The target is an acyl carrier protein from Comamonadaceae: MSHPQLPTIQRIISESLLIPADRIALENPIAGLHNIDSLSFEMIIVAMEAESGKSIEPENLMPLKTVGDLADLLNKLKQTS

The starting binder is an antibody Fv: VH: QVQLVQSGAEVKKPGSSVKVSCKASGGTYSTIIISWVRQAPGQGLEWMGWIDIEDGVTNYAQKFQGRVIITADESSNTAYMELNSLKSEDTAVYYCAKIFPLDEEEYSYLGPDGIDIWGQGTMVTVSS VL: DIVLTQTPLSLPVSLGDQASISCRSSQSHRLLSEFTELHWYLQKPGQSPKLLIYKASDRYSGVPDRFSGSGSGTDFTLKISRVEAEDLGVYFCSQSQLFFRYTFGAGTKLELK

The two are predicted to dock like this:
Amino acid sequence: MSHPQLPTIQRIISESLLIPADRIALENPIAGLHNIDSLSFEMIIVAMEAESGKSIEPENLMPLKTVGDLADLLNKLKQTS
Amino acid sequence: QVQLVQSGAEVKKPGSSVKVSCKASGGTYSTIIISWVRQAPGQGLEWMGWIDIEDGVTNYAQKFQGRVIITADESSNTAYMELNSLKSEDTAVYYCAKIFPLDEEEYSYLGPDGIDIWGQGTMVTVSS
Amino acid sequence: DIVLTQTPLSLPVSLGDQASISCRSSQSHRLLSEFTELHWYLQKPGQSPKLLIYKASDRYSGVPDRFSGSGSGTDFTLKISRVEAEDLGVYFCSQSQLFFRYTFGAGTKLELK
């Protein structure tokens, strides 16, 4: 499936979790990703903030379930001023 | 109210495997997430991992990664914990326990959450 | 990993005493700290653990009001205003983290002198 942020979110997750980027799919649950914990998730969030130049507020994290949700959030941040 | 009933005590030899079951019954929950926690004799509690019975998503404590396999059968609301390559230090009571959302909203893997209902425990003794 | 340090490890009491148990978390202020919470459990002899206090200070259903929890950040306290025989056992603090991950303290044994 094509998503404008898929390559970027794959790189971010791969670097944060130390897993191959091509093993990361939009449908993957975040909670089930190998090596996911509070620290590695914070690393993902910080990297998304750096990528978009925007702050991510905790309430924006509450509805997240899948890698696709992370990609959607990143896309929204890049398009919102 | 949900109840968790576990399989009976087991005696195992070093190098073998054990599989403990945990059946959830009662209550009106749409999603059941089962956590596994063990307690060696006279020791504290050690979290092992969890499973969402509905979709099979799992998360493991680093210490047990590669030795524990947590599975579920949604049709029977039963979770299973299998621990491989048993050693004498794996002698413990193994508990299953249910996760509940603290804010009474939808489950969120981000939390906040707690553990409220515990099974009766399953004693696993590893000896030669 | 979060480390929870409980003090004391053993707390001898007489019935009717006040009791106070401390839990200190190695986790300091972090970006996602609002997704973590501290809980207290009691394990009576021969029984499974039971939830007493969640979110540092909220009593679980059926827990008597002689139990109170307090604290925030890294320092947390469980107090029992008047110890009864049914309160004897081991008290654990626990910290929930993102993705339903958990850490438990080593426990405090509340026992008769």

The site combines a loop and short helix around Pro29 and Ala31, a stretch from Asp37 to Glu49 that mixes acidic and hydrophobic side chains, and a segment from Ile56 to Lys65. Antibody residues are prefixed H: (heavy) or L: (light) and numbered sequentially along each chain; unprefixed residues are the target's. All structures and outcomes here are computed, and none has been confirmed by experiment. Each mutant is made from, and compared with, the best design so far, the baseline.

We begin with H:valine 57 to alanine, H:threonine 58 to valine and L:leucine 31 to serine. H:Val57 rests on Pro29, H:Thr58 grazes Ala31 and Gly32, and L:Leu31 lies against Glu42, hydrogen bonding to it through its backbone. With these swaps in the baseline, predicted binding weakens. The heavy-chain contacts persist, but L:Ser31 hardly reaches Glu42, and L:Leu98 loses its backbone hydrogen bond to Ser38. The light-chain losses are the likelier cause.

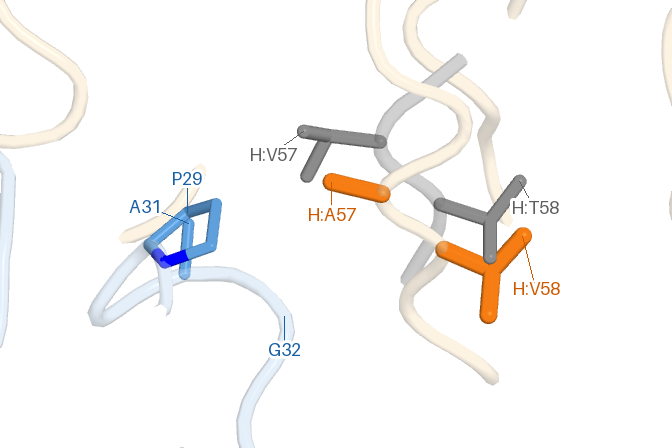
H:Valine 57 to alanine and H:threonine 58 to valine near Pro29, Ala31 and Gly32, with old side chains gray, new ones orange and target residues blue. Each close-up shows one of several predicted models, with close polar atoms joined by dashes; the text counts only contacts that most of the models share.

Next come H:asparagine 59 to phenylalanine and H:leucine 110 to tyrosine. H:Asn59 hydrogen bonds to the backbone of Ala31, while H:Leu110 sits on Phe41 and Leu61. This mutant is predicted to be a far worse binder than the baseline. It cannot be placed reliably on the target, so there are no contacts to read. Either ring might be too bulky, and phenylalanine cannot supply the side-chain hydrogen bond.

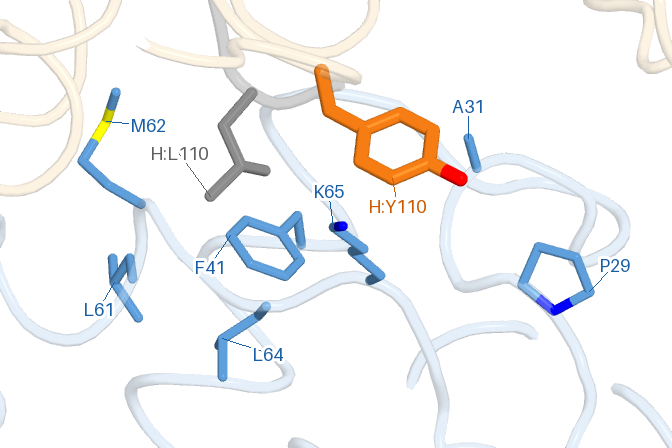
H:Leucine 110 to tyrosine, with Phe41, Leu61, Met62 and Leu64.

Now take H:glutamate 106 to tyrosine and L:leucine 31 to arginine. The glutamate, in CDR-H3, has no settled contact; the leucine, in CDR-L1, lies on Glu42. Owing to these swaps, the modelled complex strengthens, and both enter the baseline. H:Tyr106 settles on Met62. L:Arg31 forms salt bridges with Glu42 and Glu49, runs along Ile45 and hydrogen bonds to the backbone of Ile56, although L:Leu98 loses its bond to Ser38. Arginine's long aliphatic stem and charged tip seem well matched to this hydrophobic patch edged with acids, but the tyrosine may share the credit.

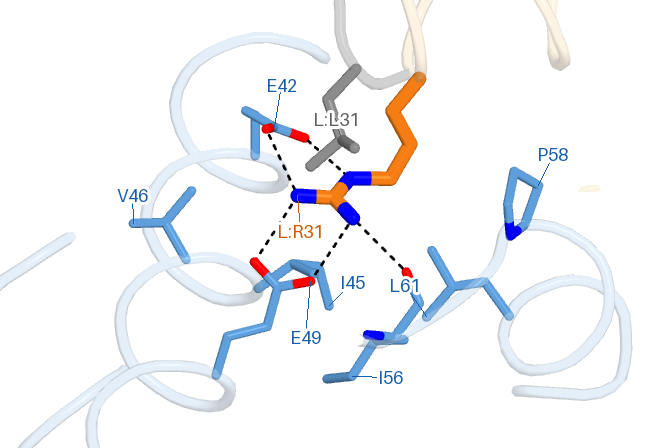
L:Leucine 31 to arginine, with Glu42, Ile45, Glu49 and Ile56.

Within CDR-H3, we try H:aspartate 103 to asparagine and H:serine 108 to threonine. H:Asp103 has no lasting contact, whereas H:Ser108 hydrogen bonds to the backbones of Met62 and Leu64 and touches Lys65. Set against the baseline, the mutant is a stronger predicted binder, and both swaps are kept. H:Asn103 brushes Met62, and H:Thr108 trades the hydrogen bonds for packing on Pro63, Leu64 and Lys65. Its neighbours close in too: H:Tyr106 on Pro63, H:Tyr109 on Lys65 and H:Leu110 on Met62. The added methyl group, the removed charge or both may seat the loop more snugly.

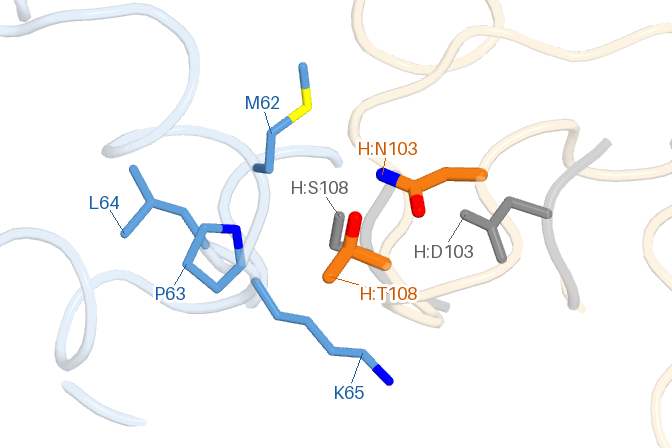
H:Serine 108 to threonine and H:aspartate 103 to asparagine, beside Met62, Pro63, Leu64 and Lys65.

Another mutant combines H:asparagine 59 to valine, H:tyrosine 106 to phenylalanine and L:arginine 31 to tyrosine. The old residues provide, respectively, the bond to Ala31, packing on Met62 and Pro63, and the salt bridges to Glu42 and Glu49. The prediction flags a large loss of affinity. H:Phe106 keeps the ring contacts, but H:Val59 merely touches Ala31, and L:Tyr31 holds only Glu42, without a salt bridge. The missing polar interactions probably matter most.

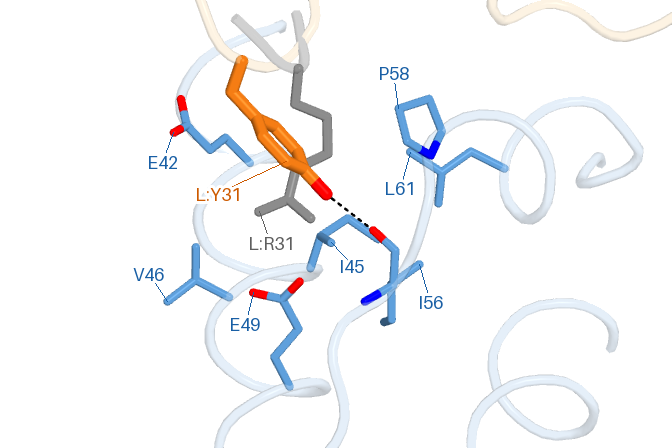
L:Arginine 31 to tyrosine, with Glu42, Ile45, Glu49 and Ile56.

Consider L:phenylalanine 35 to leucine with L:phenylalanine 99 to methionine. The first ring covers Pro58, Leu61 and Met62; the second nestles among Ile30, Ala31, Ile36, Asp37 and Phe41. When these swaps are introduced, predicted binding falls sharply. L:Leu35 retains its partners, while L:Met99 lets go of Ile30 and Asp37, and several contacts elsewhere loosen. Hydrophobicity alone seems insufficient, and one or both positions may need a broad, rigid ring.

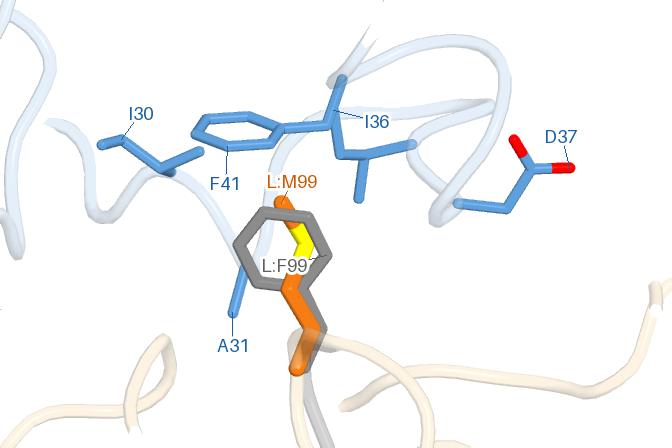
L:Phenylalanine 99 to methionine, among Ile30, Ala31, Ile36, Asp37 and Phe41.

Then we have H:tyrosine 106 to aspartate and L:arginine 31 to glutamine, replacing the ring on Met62 and Pro63 and the charge between Glu42 and Glu49. The mutant is expected to bind the target far less well than the baseline. H:Asp106 finds no stable partner, and L:Gln31 only skims the arginine's site. Glutamine is shorter and neutral, and aspartate offers little nonpolar surface, so both plausibly contribute.

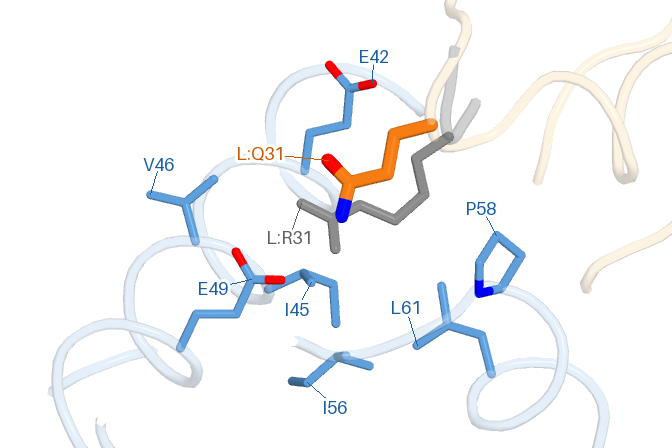
L:Arginine 31 to glutamine, with Glu42, Ile45, Glu49, Ile56 and Pro58.

The next pair is H:tyrosine 107 to phenylalanine and H:leucine 110 to isoleucine. H:Tyr107 grazes Lys65, and H:Leu110 rests on Met62. With these swaps the modelled complex holds about as before, and the baseline stays. H:Phe107 still grazes Lys65, H:Ile110 lightly touches Phe41, Leu61, Met62 and Leu64, and H:Thr108 loses its packing. The swaps are chemically conservative, though the contacts do not explain why that loss costs so little.

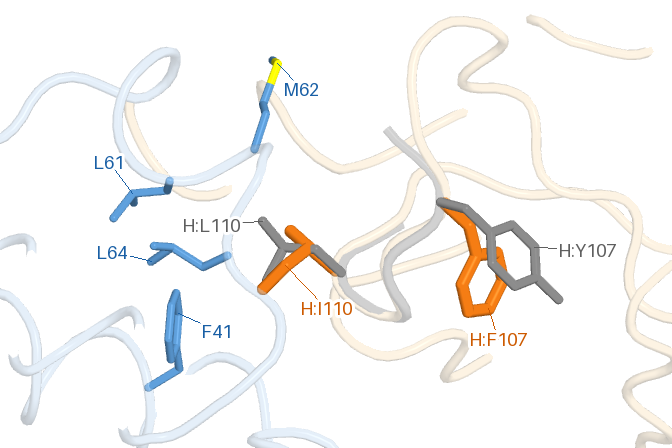
H:Leucine 110 to isoleucine and H:tyrosine 107 to phenylalanine, with Phe41, Leu61, Met62 and Leu64.

Now H:tyrosine 106 to glycine joins L:phenylalanine 99 to tyrosine and L:arginine 101 to asparagine. The old residues contact, in turn, Met62 and Pro63, the pocket around Ile30 and Ile36, and Asp37. Compared with the baseline, this is a much weaker predicted binder. H:Gly106 and L:Asn101 have no dependable contacts, and L:Tyr99 keeps only Ile30 and Phe41. The hydroxyl may fit poorly in a largely nonpolar pocket, but the other losses could account for the drop.

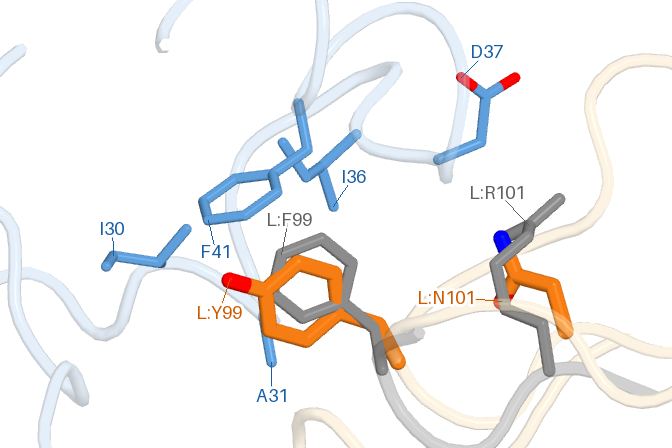
L:Phenylalanine 99 to tyrosine and L:arginine 101 to asparagine, with Ile30, Ile36, Asp37 and Phe41.

Take H:tyrosine 106 to glutamine with L:leucine 98 to phenylalanine. The tyrosine covers Met62 and Pro63, and the leucine, in CDR-L3, meets Ser38 and Phe41. The calculation points to a large affinity loss. L:Phe98 keeps both partners and adds a backbone hydrogen bond to Ser38, but H:Gln106 disengages and nearby CDR-H3 contacts slip. As with aspartate and glycine, the missing ring at H:106 is the natural suspect.

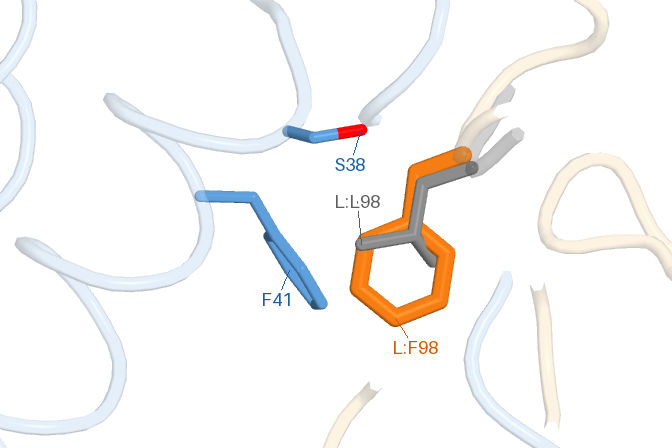
L:Leucine 98 to phenylalanine, beside Ser38 and Phe41.

We move to H:tyrosine 109 to valine and L:arginine 101 to alanine. H:Tyr109 spans Ala31 and Lys65, while L:Arg101 leans on Asp37. Introducing these swaps weakens predicted binding. H:Val109 reaches only Ala31, L:Ala101 has no regular contact, and H:Thr108 leaves Leu64. Both replacements appear too short to span the original distances.

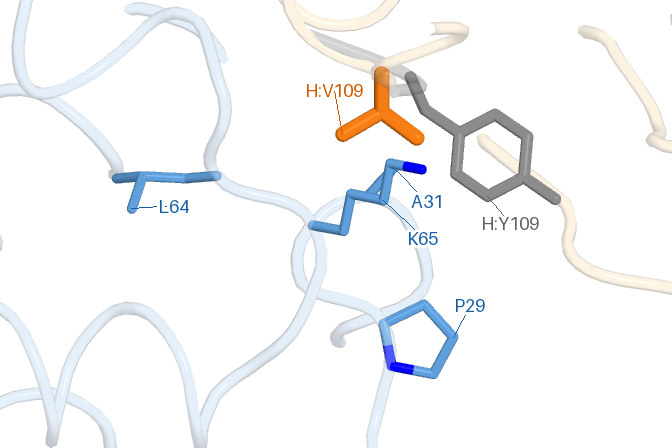
H:Tyrosine 109 to valine, with Pro29, Ala31, Leu64 and Lys65.

Next are H:tyrosine 107 to asparagine, H:leucine 110 to isoleucine and L:glutamate 34 to proline. The old residues graze Lys65, rest on Met62 and touch Pro58, respectively. This mutant is predicted to bind better than the baseline, and all three swaps carry forward. H:Asn107 still brushes Lys65, H:Ile110 engages Phe41 as well as Met62, and L:Pro34 stays on Pro58, though some light-chain packing on Asp37, Ser38 and Glu42 goes. Isoleucine brought no gain alongside H:Phe107, so the other swaps probably matter. Proline may stiffen CDR-L1, and it removes a negative charge near an acidic surface.

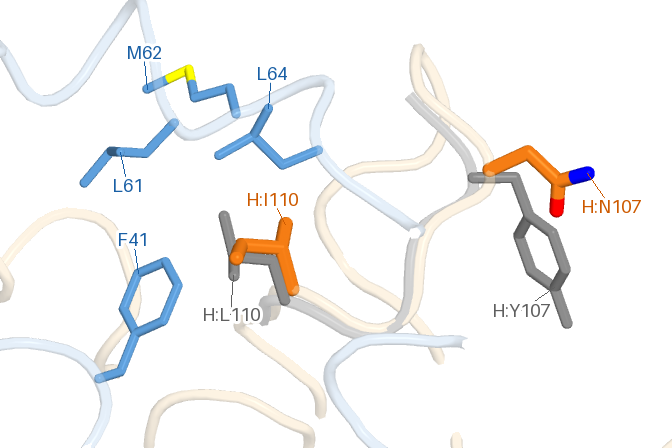
H:Leucine 110 to isoleucine and H:tyrosine 107 to asparagine, with Phe41, Leu61, Met62 and Leu64.

Now consider H:serine 30 to glycine and L:glutamine 97 to threonine. The serine, in CDR-H1, has no consistent contact, and the glutamine just reaches Ser38. With this pair, the modelled complex weakens. H:Gly30 remains unengaged, while L:Thr97 gains a hydrogen bond to Ser38 and L:Arg31 adds packing on Glu42. These contacts do not explain the result; altered loop shape or flexibility might.

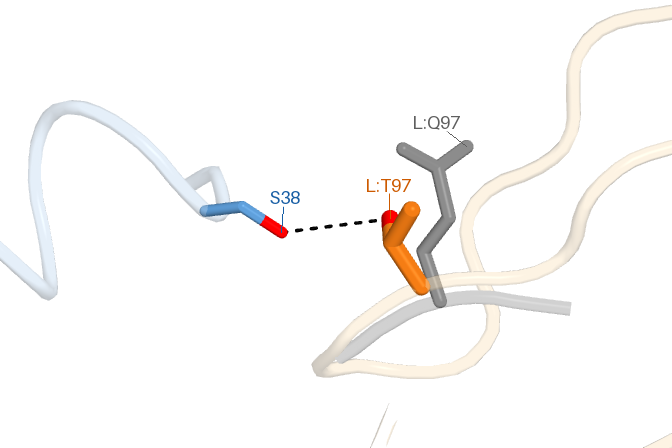
L:Glutamine 97 to threonine, beside Ser38.

L:Glutamine 97 to threonine also appears with L:leucine 98 to proline, replacing residues that brush Ser38 and press on Phe41, respectively. Against the baseline, the mutant is a far weaker predicted binder. L:Thr97 only skims Ser38, L:Pro98 contacts Ser38 instead of Phe41, and L:Arg31 loses its salt bridge to Glu42 and its packing on Leu61. Proline constrains the backbone and lacks an amide hydrogen, so it may distort CDR-L3 and shift the neighbouring loop.

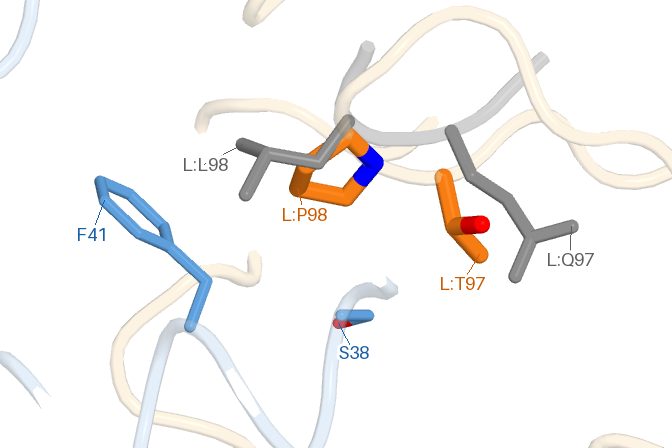
L:Leucine 98 to proline and L:glutamine 97 to threonine, with Ser38 and Phe41.

Another pairing is H:phenylalanine 100 to lysine with L:leucine 98 to proline. H:Phe100 makes no sustained target contact, and L:Leu98 lies on Phe41. Here the forecast is a large loss of affinity, with no trustworthy arrangement of the complex. Proline again falls under suspicion, although lysine could also disturb the antibody's own packing at the base of CDR-H3.

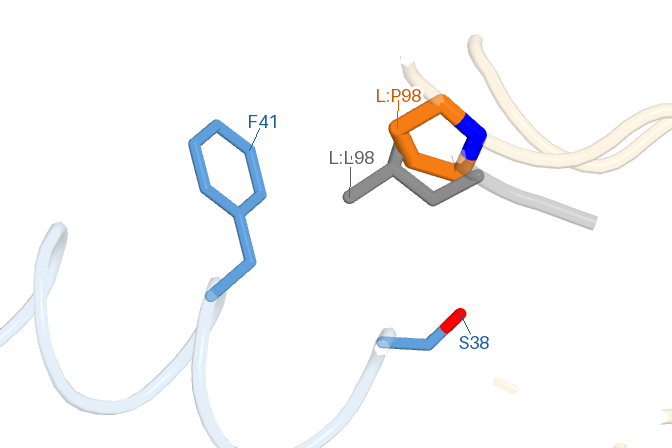
L:Leucine 98 to proline, with Ser38 and Phe41.

Then come H:threonine 108 to lysine and L:arginine 101 to leucine. The threonine fits against Pro63, Leu64 and Lys65, and the arginine against Asp37. When these swaps enter the baseline, predicted binding weakens greatly. L:Leu101 still touches Asp37, but H:Lys108 loses its footing and H:Tyr106 leaves Pro63. New hydrogen bonds, from H:Asn107 to Met62 backbone to backbone and from L:Gln97 to Ser38, do not compensate. Lysine is probably too long and may be repelled by Lys65, while leucine offers Asp37 no opposite charge.

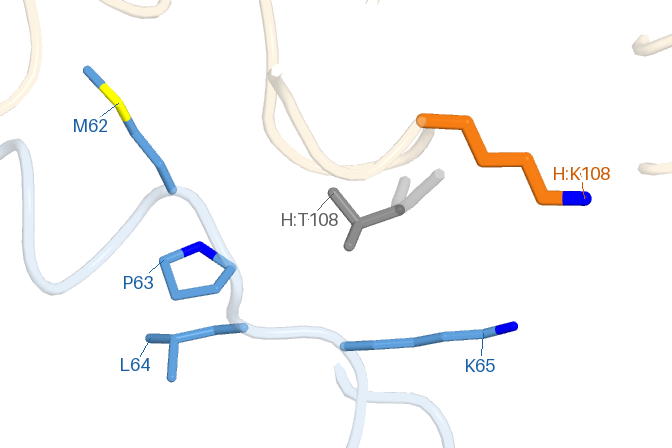
H:Threonine 108 to lysine, beside Met62, Pro63, Leu64 and Lys65.

The best design overall carries H:Asn103, H:Tyr106, H:Asn107, H:Thr108, H:Ile110, L:Arg31 and L:Pro34. It is predicted to bind far better than the starting antibody, through a confidently modelled interface.

Its sequence is: VH: QVQLVQSGAEVKKPGSSVKVSCKASGGTYSTIIISWVRQAPGQGLEWMGWIDIEDGVTNYAQKFQGRVIITADESSNTAYMELNSLKSEDTAVYYCAKIFPLNEEYNTYIGPDGIDIWGQGTMVTVSS VL: DIVLTQTPLSLPVSLGDQASISCRSSQSHRRLSPFTELHWYLQKPGQSPKLLIYKASDRYSGVPDRFSGSGSGTDFTLKISRVEAEDLGVYFCSQSQLFFRYTFGAGTKLELK

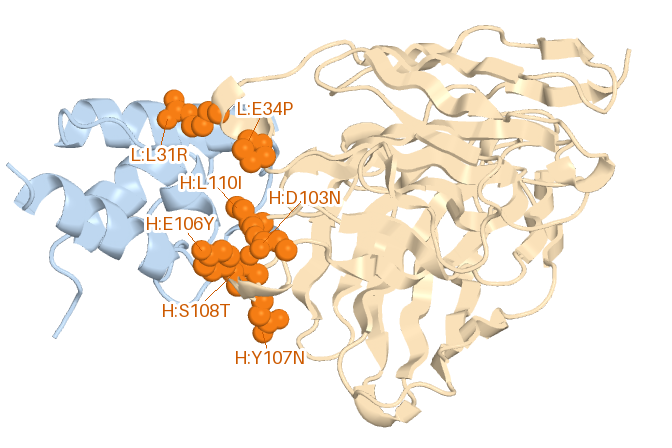
The whole final complex, with the target pale blue, the binder pale orange and side chains that differ from the start as orange spheres.

Since the swaps always came in groups, individual preferences remain inferences. On the acidic side of this target, the predictions favor arginine at L:31, reaching Glu42 and Glu49 across Ile45, and arginine at L:101 beside Asp37. For the hydrophobic centre they favor phenylalanine at L:99 among Ile30, Ile36 and Phe41, phenylalanine at L:35 over Pro58, Leu61 and Met62, leucine at L:98, and leucine or isoleucine at H:110. From Met62 to Lys65 they favor a ring at H:106, a compact threonine at H:108 and the reach of H:Tyr109, while H:Asn59 secures the backbone of Ala31.

The predictions argue against shortening or neutralizing the arginines, stripping the rings, placing lysine at H:108 or proline at L:98, and adding aromatic bulk at H:59 and H:110 together. Each design that advanced shed an acidic residue, which suggests avoiding negative charge near the site; L:Asp1 still sits close to Asp37, a possible repulsion left untested.